Reading a nanobody interface on a Tsukamurella DUF5994 protein

The nanobody covered a patch of strands and neighbouring loops on a DUF5994 family protein from Tsukamurella. This surface mixed greasy leucine, methionine and valine side chains with serines, threonines and a few acidic groups.

Target, possibly a single domain: MPTPRKSPEALRRLLERPHARPGRAVPGRVLLPRHRTRARMVDGVWWPRSRDLKAELPSVLPALGVRLQTLTLIQFCTADWTTRAAVLNRPESVPIELALMNTEGLISFSGPDVTVVYGLIAPDANLHQAEQLVARLLDVP

Starting nanobody: QVQLVESGGGLVQPGRSLRLSCAASGYTISGKDAAWYRQAPGKQRELVASIFSNGLLDYADSVKGRFTISRDNGKNTVYLQMNSLKPEDTAVYYCNVNNLRYWGQGTQVTVSS

Structure prediction before any mutation:
Amino acid sequence: MPTPRKSPEALRRLLERPHARPGRAVPGRVLLPRHRTRARMVDGVWWPRSRDLKAELPSVLPALGVRLQTLTLIQFCTADWTTRAAVLNRPESVPIELALMNTEGLISFSGPDVTVVYGLIAPDANLHQAEQLVARLLDVP
Amino acid sequence: QVQLVESGGGLVQPGRSLRLSCAASGYTISGKDAAWYRQAPGKQRELVASIFSNGLLDYADSVKGRFTISRDNGKNTVYLQMNSLKPEDTAVYYCNVNNLRYWGQGTQVTVSS
């Protein structure tokens, strides 16, 4: 019998799987894979609450901090986001360059030496769609 | 000093194949992102294909199924296999490594009967 899935709270608990730093929550609905040695399409999955990349960026920064000390470039597909700026400026940070990529449902975040690629769940996805995408992107053979 | 040297361009007939190579020196490409861009006369430069450090691939719709980006970390080289070439693929092709940071000088690909 399938277990009912009724709320973002249930998915949020699934998406807050433990990561390498105990005691730290991962806000912003981001799921990171437990081990990087599995077959991977992406380094994590992000379910933003809107299509405004500038507004949503603070919610993903804590998860990125596991791999990135400095964020300098974001590549994204215009089908996923309404943001059209070439640069994002943040207080007390270097400017973040914005560039395009071709694949819908993917976003990359780069520092000087590291790039992470996340899969995106559309903000208006329901819980079932979100669970299916997570399973596909983080557990693909 | 970082150098990227593209090779493998040329004049070919429609339907034929070319393989572009981008050999890096002074910089190790293992663990880095790489991409191929192209620019046709009178057009804006466009992203053709990317290979991310985690192995994920990204292609422009116009080349999906025909082009394949790859790399050989042992040879410190990025490749673009270009099959079923069309006249609209005519452009100068540029290798890019480390997310817009290092660029080759470009290699001309001309597809014409």

Numbering runs sequentially along each chain, not by an antibody scheme. All structures and effects on binding were computed, not measured. Each mutant was compared with its parent, the best design up to that point.

The first edit, F52I in the binder's CDR2, was predicted to diminish binding sharply. F52 had rested against target M101, S108, T115 and V117, whereas the mutant could not be placed reliably. A compact, branched isoleucine probably could not cover what the flat ring did.

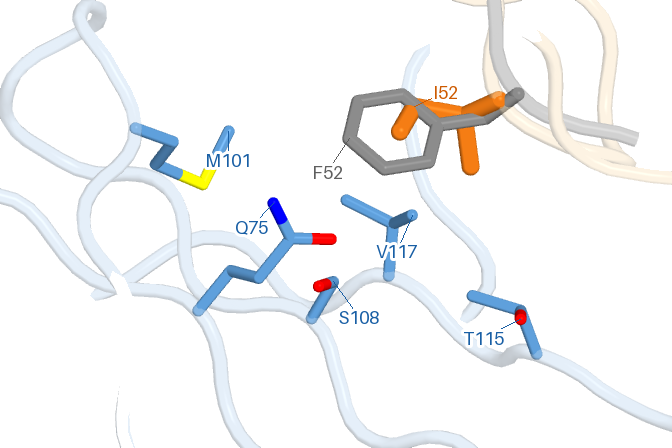
F52I overlaid on the parent's pose near target M101, S108, T115 and V117, with the old side chain gray, the new one orange and target residues blue. Dashes in these pictures mark polar contacts in a single prediction; some don't hold up in repeat predictions, and the text doesn't count them.

F52L together with N98E also scored far below the parent. The binder lost the same ring and gained a charge in CDR3, where N98 had only grazed target P112. No dependable pose emerged, and the two effects could not be separated.

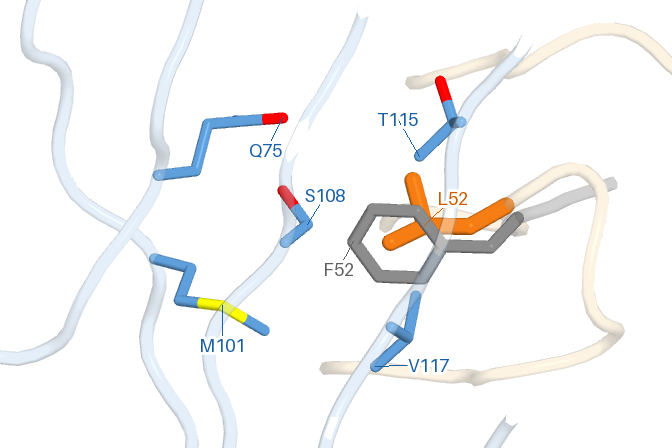
F52L overlaid on the parent's pose, with target M101, S108, T115 and V117.

D33E, in CDR1, was expected to be a much weaker binder. D33 had leaned on target T115 and hydrogen-bonded to it. Glutamate keeps the charge but reaches one carbon farther, perhaps too far, although the mutant's placement was too uncertain to tell.

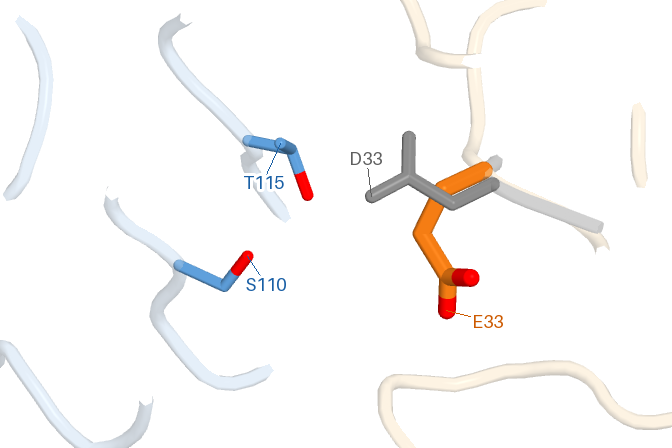
D33E beside target S110 and T115.

Y59F was predicted to be harmless but no improvement, and was not kept. This CDR2 tyrosine had brushed target N102 and T103, and phenylalanine still brushed N102, so the hydroxyl seemed dispensable.

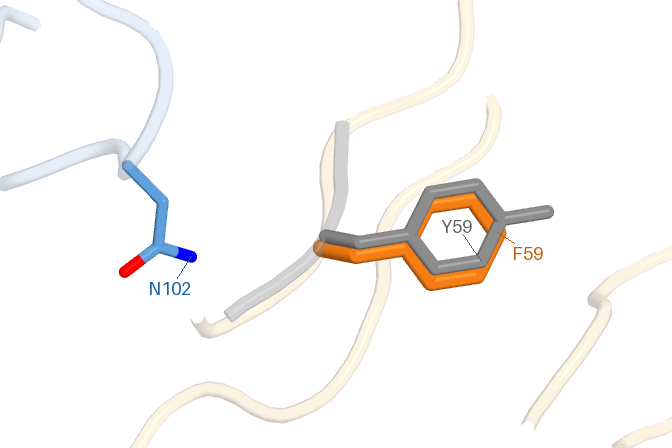
Y59F beside target N102.

Next door, D58T underperformed badly in silico. The binder's D58 had packed against target M101 and N102 and hydrogen-bonded to N102 and T103, backbone included. Threonine left no trustworthy pose, plausibly because a short, neutral side chain cannot stand in for a carboxylate along that loop.

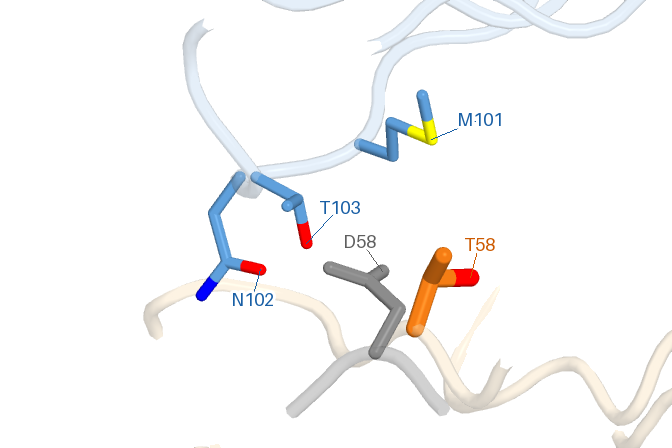
D58T with target M101, N102 and T103.

G31K with D33N outperformed the parent in silico, and both edits were carried forward. Neither G31 nor K31 held a steady contact, while N33 kept the packing and hydrogen bond to target T115 without aspartate's charge. In CDR2, G55 and L57 picked up target R40, and L56 traded target L106 for V42. Neither edit could take the credit from this mutant alone.

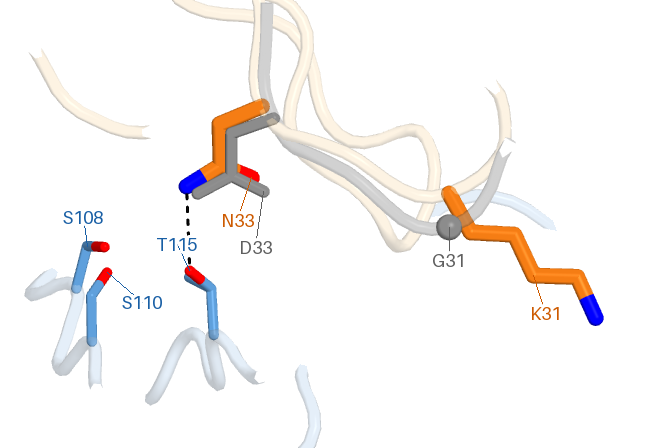
D33N and G31K, with target S108, S110 and T115.

Y59G was predicted to be very harmful. Glycine touched target N102 and T103 as faintly as tyrosine had, so the contacts offered no explanation. Since phenylalanine had been tolerated, the ring may support the nanobody's own structure.

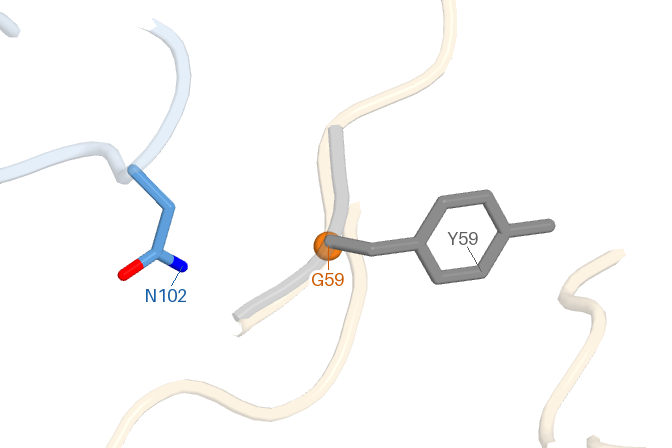
Y59G beside target N102.

Pairing N54S with N98Y gave what was expected to be a far weaker binder. N54 in CDR2 had hydrogen-bonded to target D43 and the backbone of R40 and M41, and packed against V117, while N98 had just skimmed P112. Serine might fall short of those partners, but with both positions changed and no reliable pose, the cause stayed open.

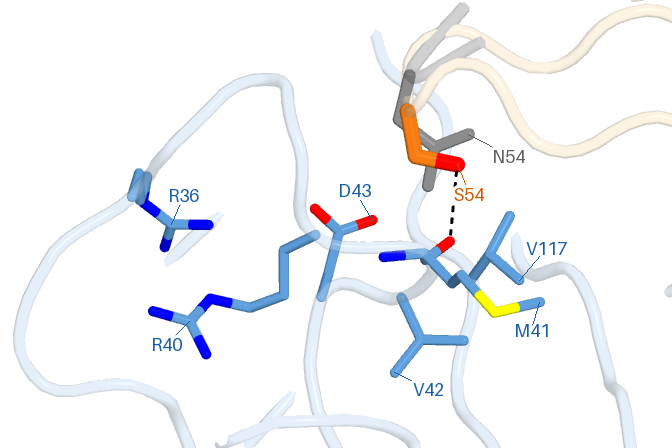
N54S with target R40, M41, D43 and V117.

F52L on its own scored far below the parent. Where phenylalanine had pressed against target M101, S108 and V117, leucine made only glancing contact with them and with Q75. The binder's G55 and L56 also let go of target R40. Hydrophobicity alone was apparently not enough at position 52.

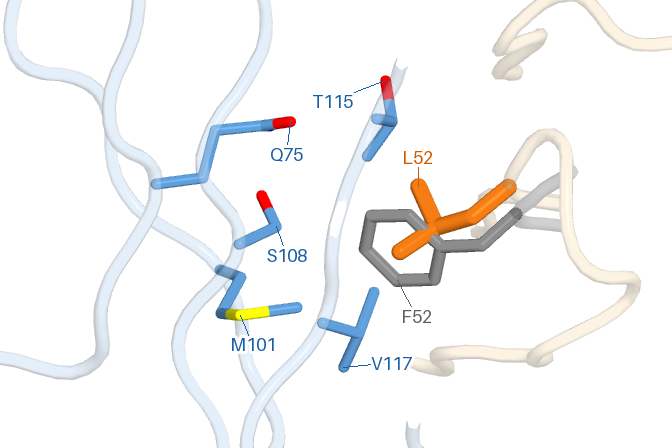
F52L with target Q75, M101, S108, T115 and V117.

F52W combined with Y59F was predicted to diminish binding greatly, and yielded no credible pose. Y59F had been neutral in an earlier parent, so suspicion fell on tryptophan, which may be too bulky for the space by target M101 and S108.

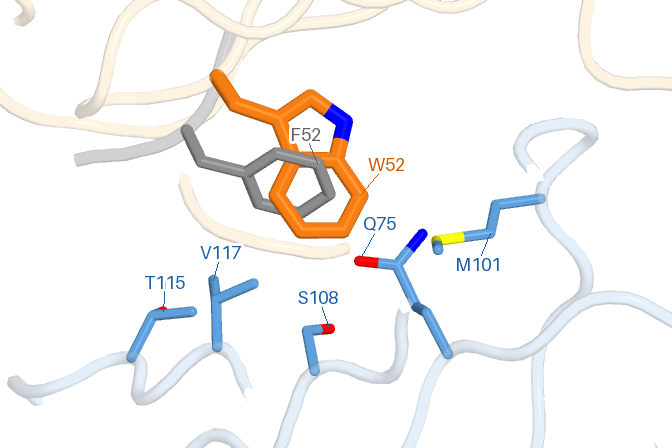
F52W with target Q75, M101, S108, T115 and V117.

G55W underperformed by a wide margin in silico. The binder's G55 had hydrogen-bonded through its backbone to target R40, and the mutant's position on the target was unresolved. Glycine permits tight turns, so a large side chain may have distorted CDR2 or crowded the target.

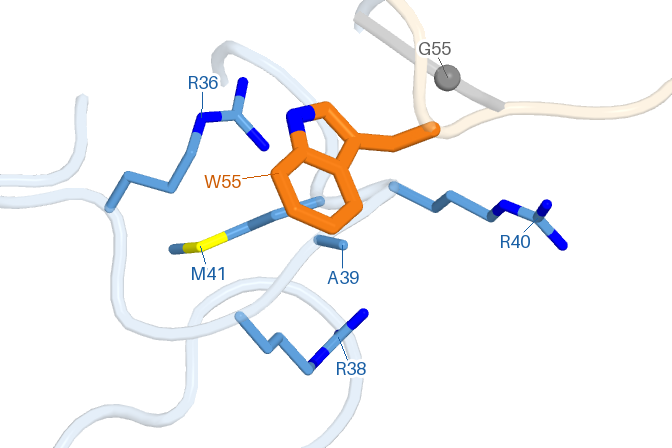
G55W overlaid on the parent's pose, with target R38, A39, R40 and M41.

L100M, in the binder's CDR3, was predicted to be strongly harmful. Leucine had lightly touched target L73 and A99, methionine held no steady contact, and CDR2 lost its hold on target R40. So small a local change hardly explained the drop, though branched leucine may help shape the loop.

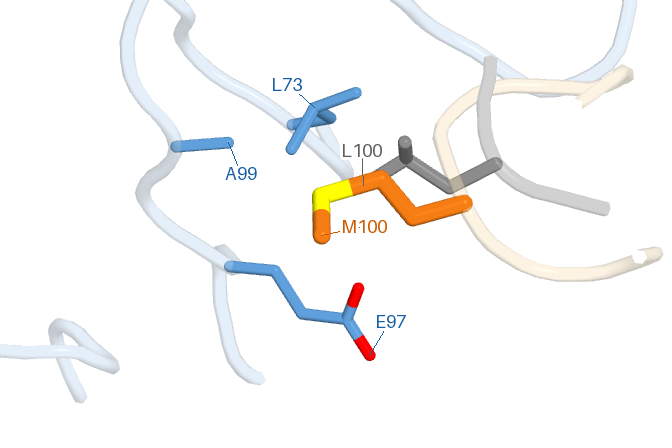
L100M with target L73, E97 and A99.

The neighbouring edit, R101G, was predicted to boost binding, and this mutant became the parent. Neither arginine nor glycine engaged the target steadily, so the effect was presumably indirect. The binder's K31 now packed against target D113, K32 hydrogen-bonded to the backbone of P112, and N33 reached Q75. Meanwhile F52 lost target V117, and the hydrogen bonds from N54 to D43 and G55 to R40 disappeared. A more flexible CDR3 may have let the nanobody settle differently.

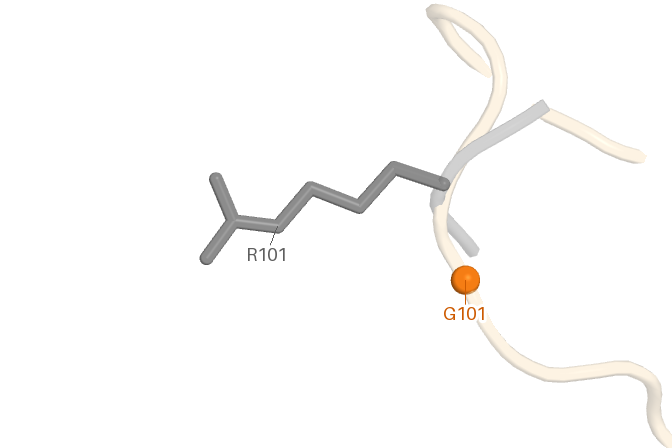
R101G, with the old binder overlaid on the new pose and no target residue close enough to draw.

N33D, restoring the original residue, scored far below the parent. Asparagine had hydrogen-bonded to target Q75, S110 and T115, but aspartate kept only T115, and the contacts of K31 and K32 with D113 and P112 went too. An amide both donates and accepts hydrogen bonds, which probably suits this neutral polar cluster better than a carboxylate. That fitted the poor showing of glutamate and suggested that D33N had contributed to the earlier gain.

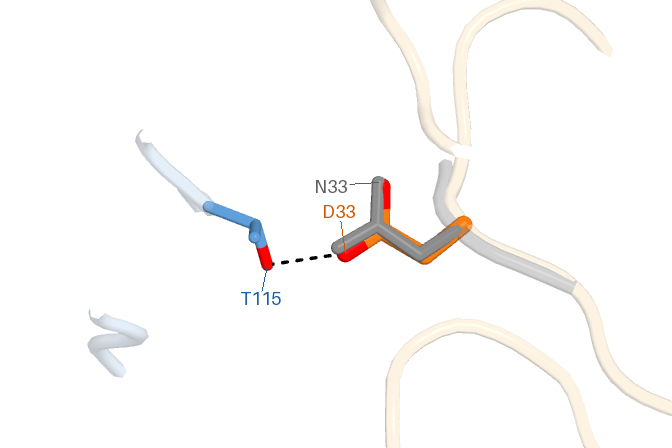
N33D beside target T115, with the old binder overlaid on the new pose.

N98Y alone was expected to be a stronger binder, and was kept. The binder's N98 had by now come to rest on target L73, and tyrosine spread across L73, Q75, E97 and A99, as a broad ring can on a strand surface. N33 gained packing against L73, and F52 and N54 against T115, although K31 lost D113 and both N54 and D58 gave up some hydrogen bonding. This pointed to N54S as the trouble in the earlier pairing, though that parent had been different.

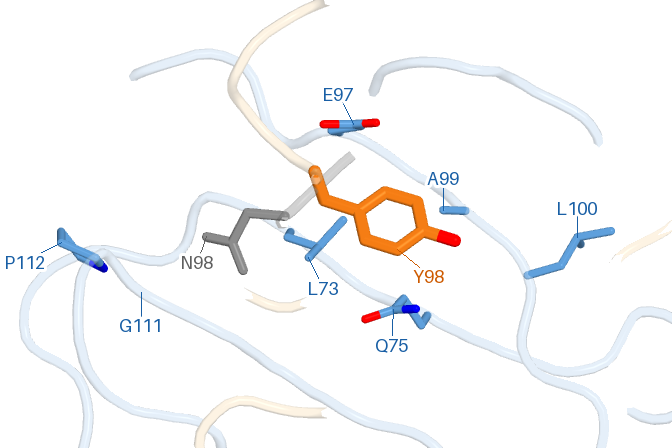
N98Y with target L73, Q75, E97 and A99.

D58E scored about level with the parent and was not adopted. Glutamate reproduced aspartate's packing on target M101 and N102 and its hydrogen bonds to N102 and T103, while the binder's A60 lost a backbone bond to N102. Set against threonine, this implied that the carboxylate mattered more than its exact reach.

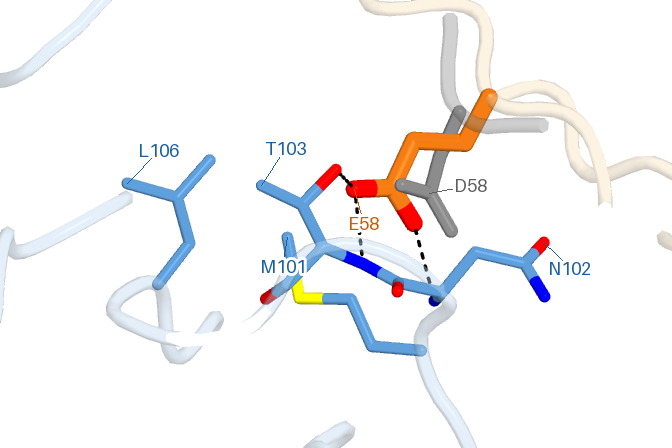
D58E with target M101, N102, T103 and L106.

F52L plus N54S was predicted to be severely harmful. F52 had been lying against target Q75, M101, S108 and T115, and N54 against T115, but the mutant had no convincing pose. F52L had already fared badly alone, so little could be learned about serine.

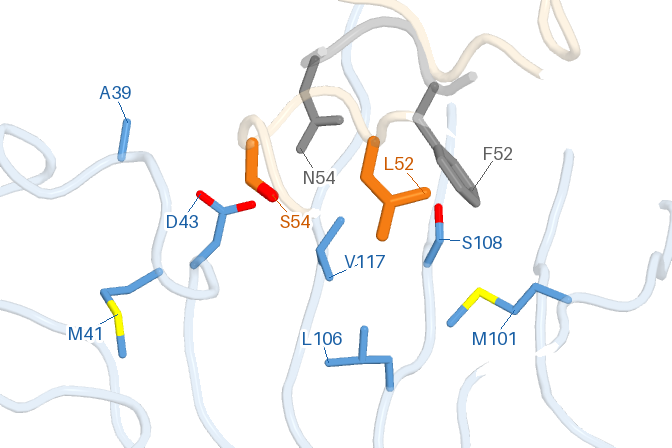
F52L and N54S, with target M41, D43, M101, S108 and V117.

Y98I underperformed heavily in silico. Isoleucine still met target L73 and Q75 but no longer reached E97 or A99. The binder's N33, L47 and N54 also lost packing on target L73, L100 and T115, respectively. The site seemed to reward the ring's breadth more than a merely greasy side chain.

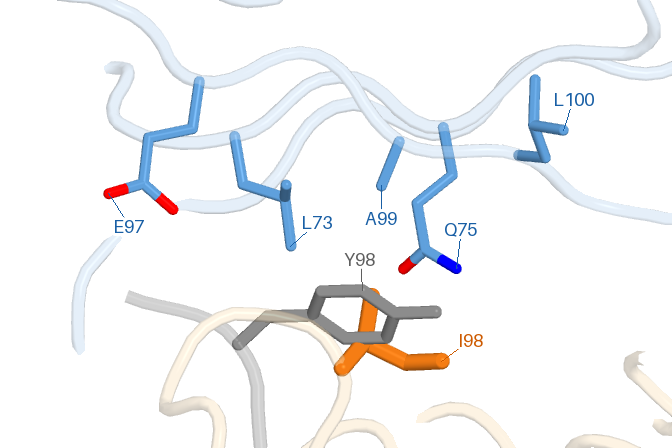
Y98I with target L73, Q75, E97 and A99.

The best design overall carried G31K, D33N, N98Y and R101G. It scored far above the starting nanobody, and its interface was predicted with confidence.

Final nanobody: QVQLVESGGGLVQPGRSLRLSCAASGYTISKKNAAWYRQAPGKQRELVASIFSNGLLDYADSVKGRFTISRDNGKNTVYLQMNSLKPEDTAVYYCNVYNLGYWGQGTQVTVSS

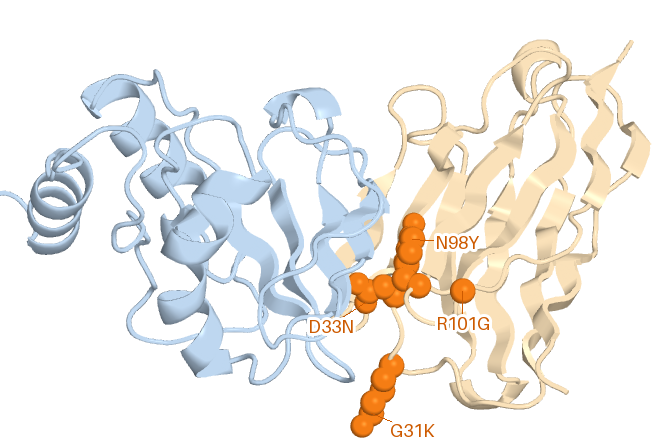
The final complex, with the target pale blue, the binder pale orange and side chains that differ from the start as orange spheres.

For this target, the predictions favored two aromatic side chains on the binder: F52 against target Q75, M101, S108 and T115, and Y98 across L73, Q75, E97 and A99. They favored a neutral amide at binder position 33, facing target Q75, S110 and T115, and a carboxylate of either length at 58, facing the N102 and T103 loop. The binder's L47 on target L100 to N102, S53 and N54 on T115, L56 on V117, A60 on N102 and N99 on T72 and E97 completed the modelled interface, though none was changed on its own.

Binder positions with little direct contact mattered too: the models preferred a ring at 59, glycine over tryptophan at 55, leucine over methionine at 100 and glycine over arginine at 101. The predictions argued against aliphatic replacements for the rings at 52 and 98, an acid at 33 and threonine at 58. Tryptophan at 52 and serine at 54 also looked unfavorable, but were only tried alongside other edits.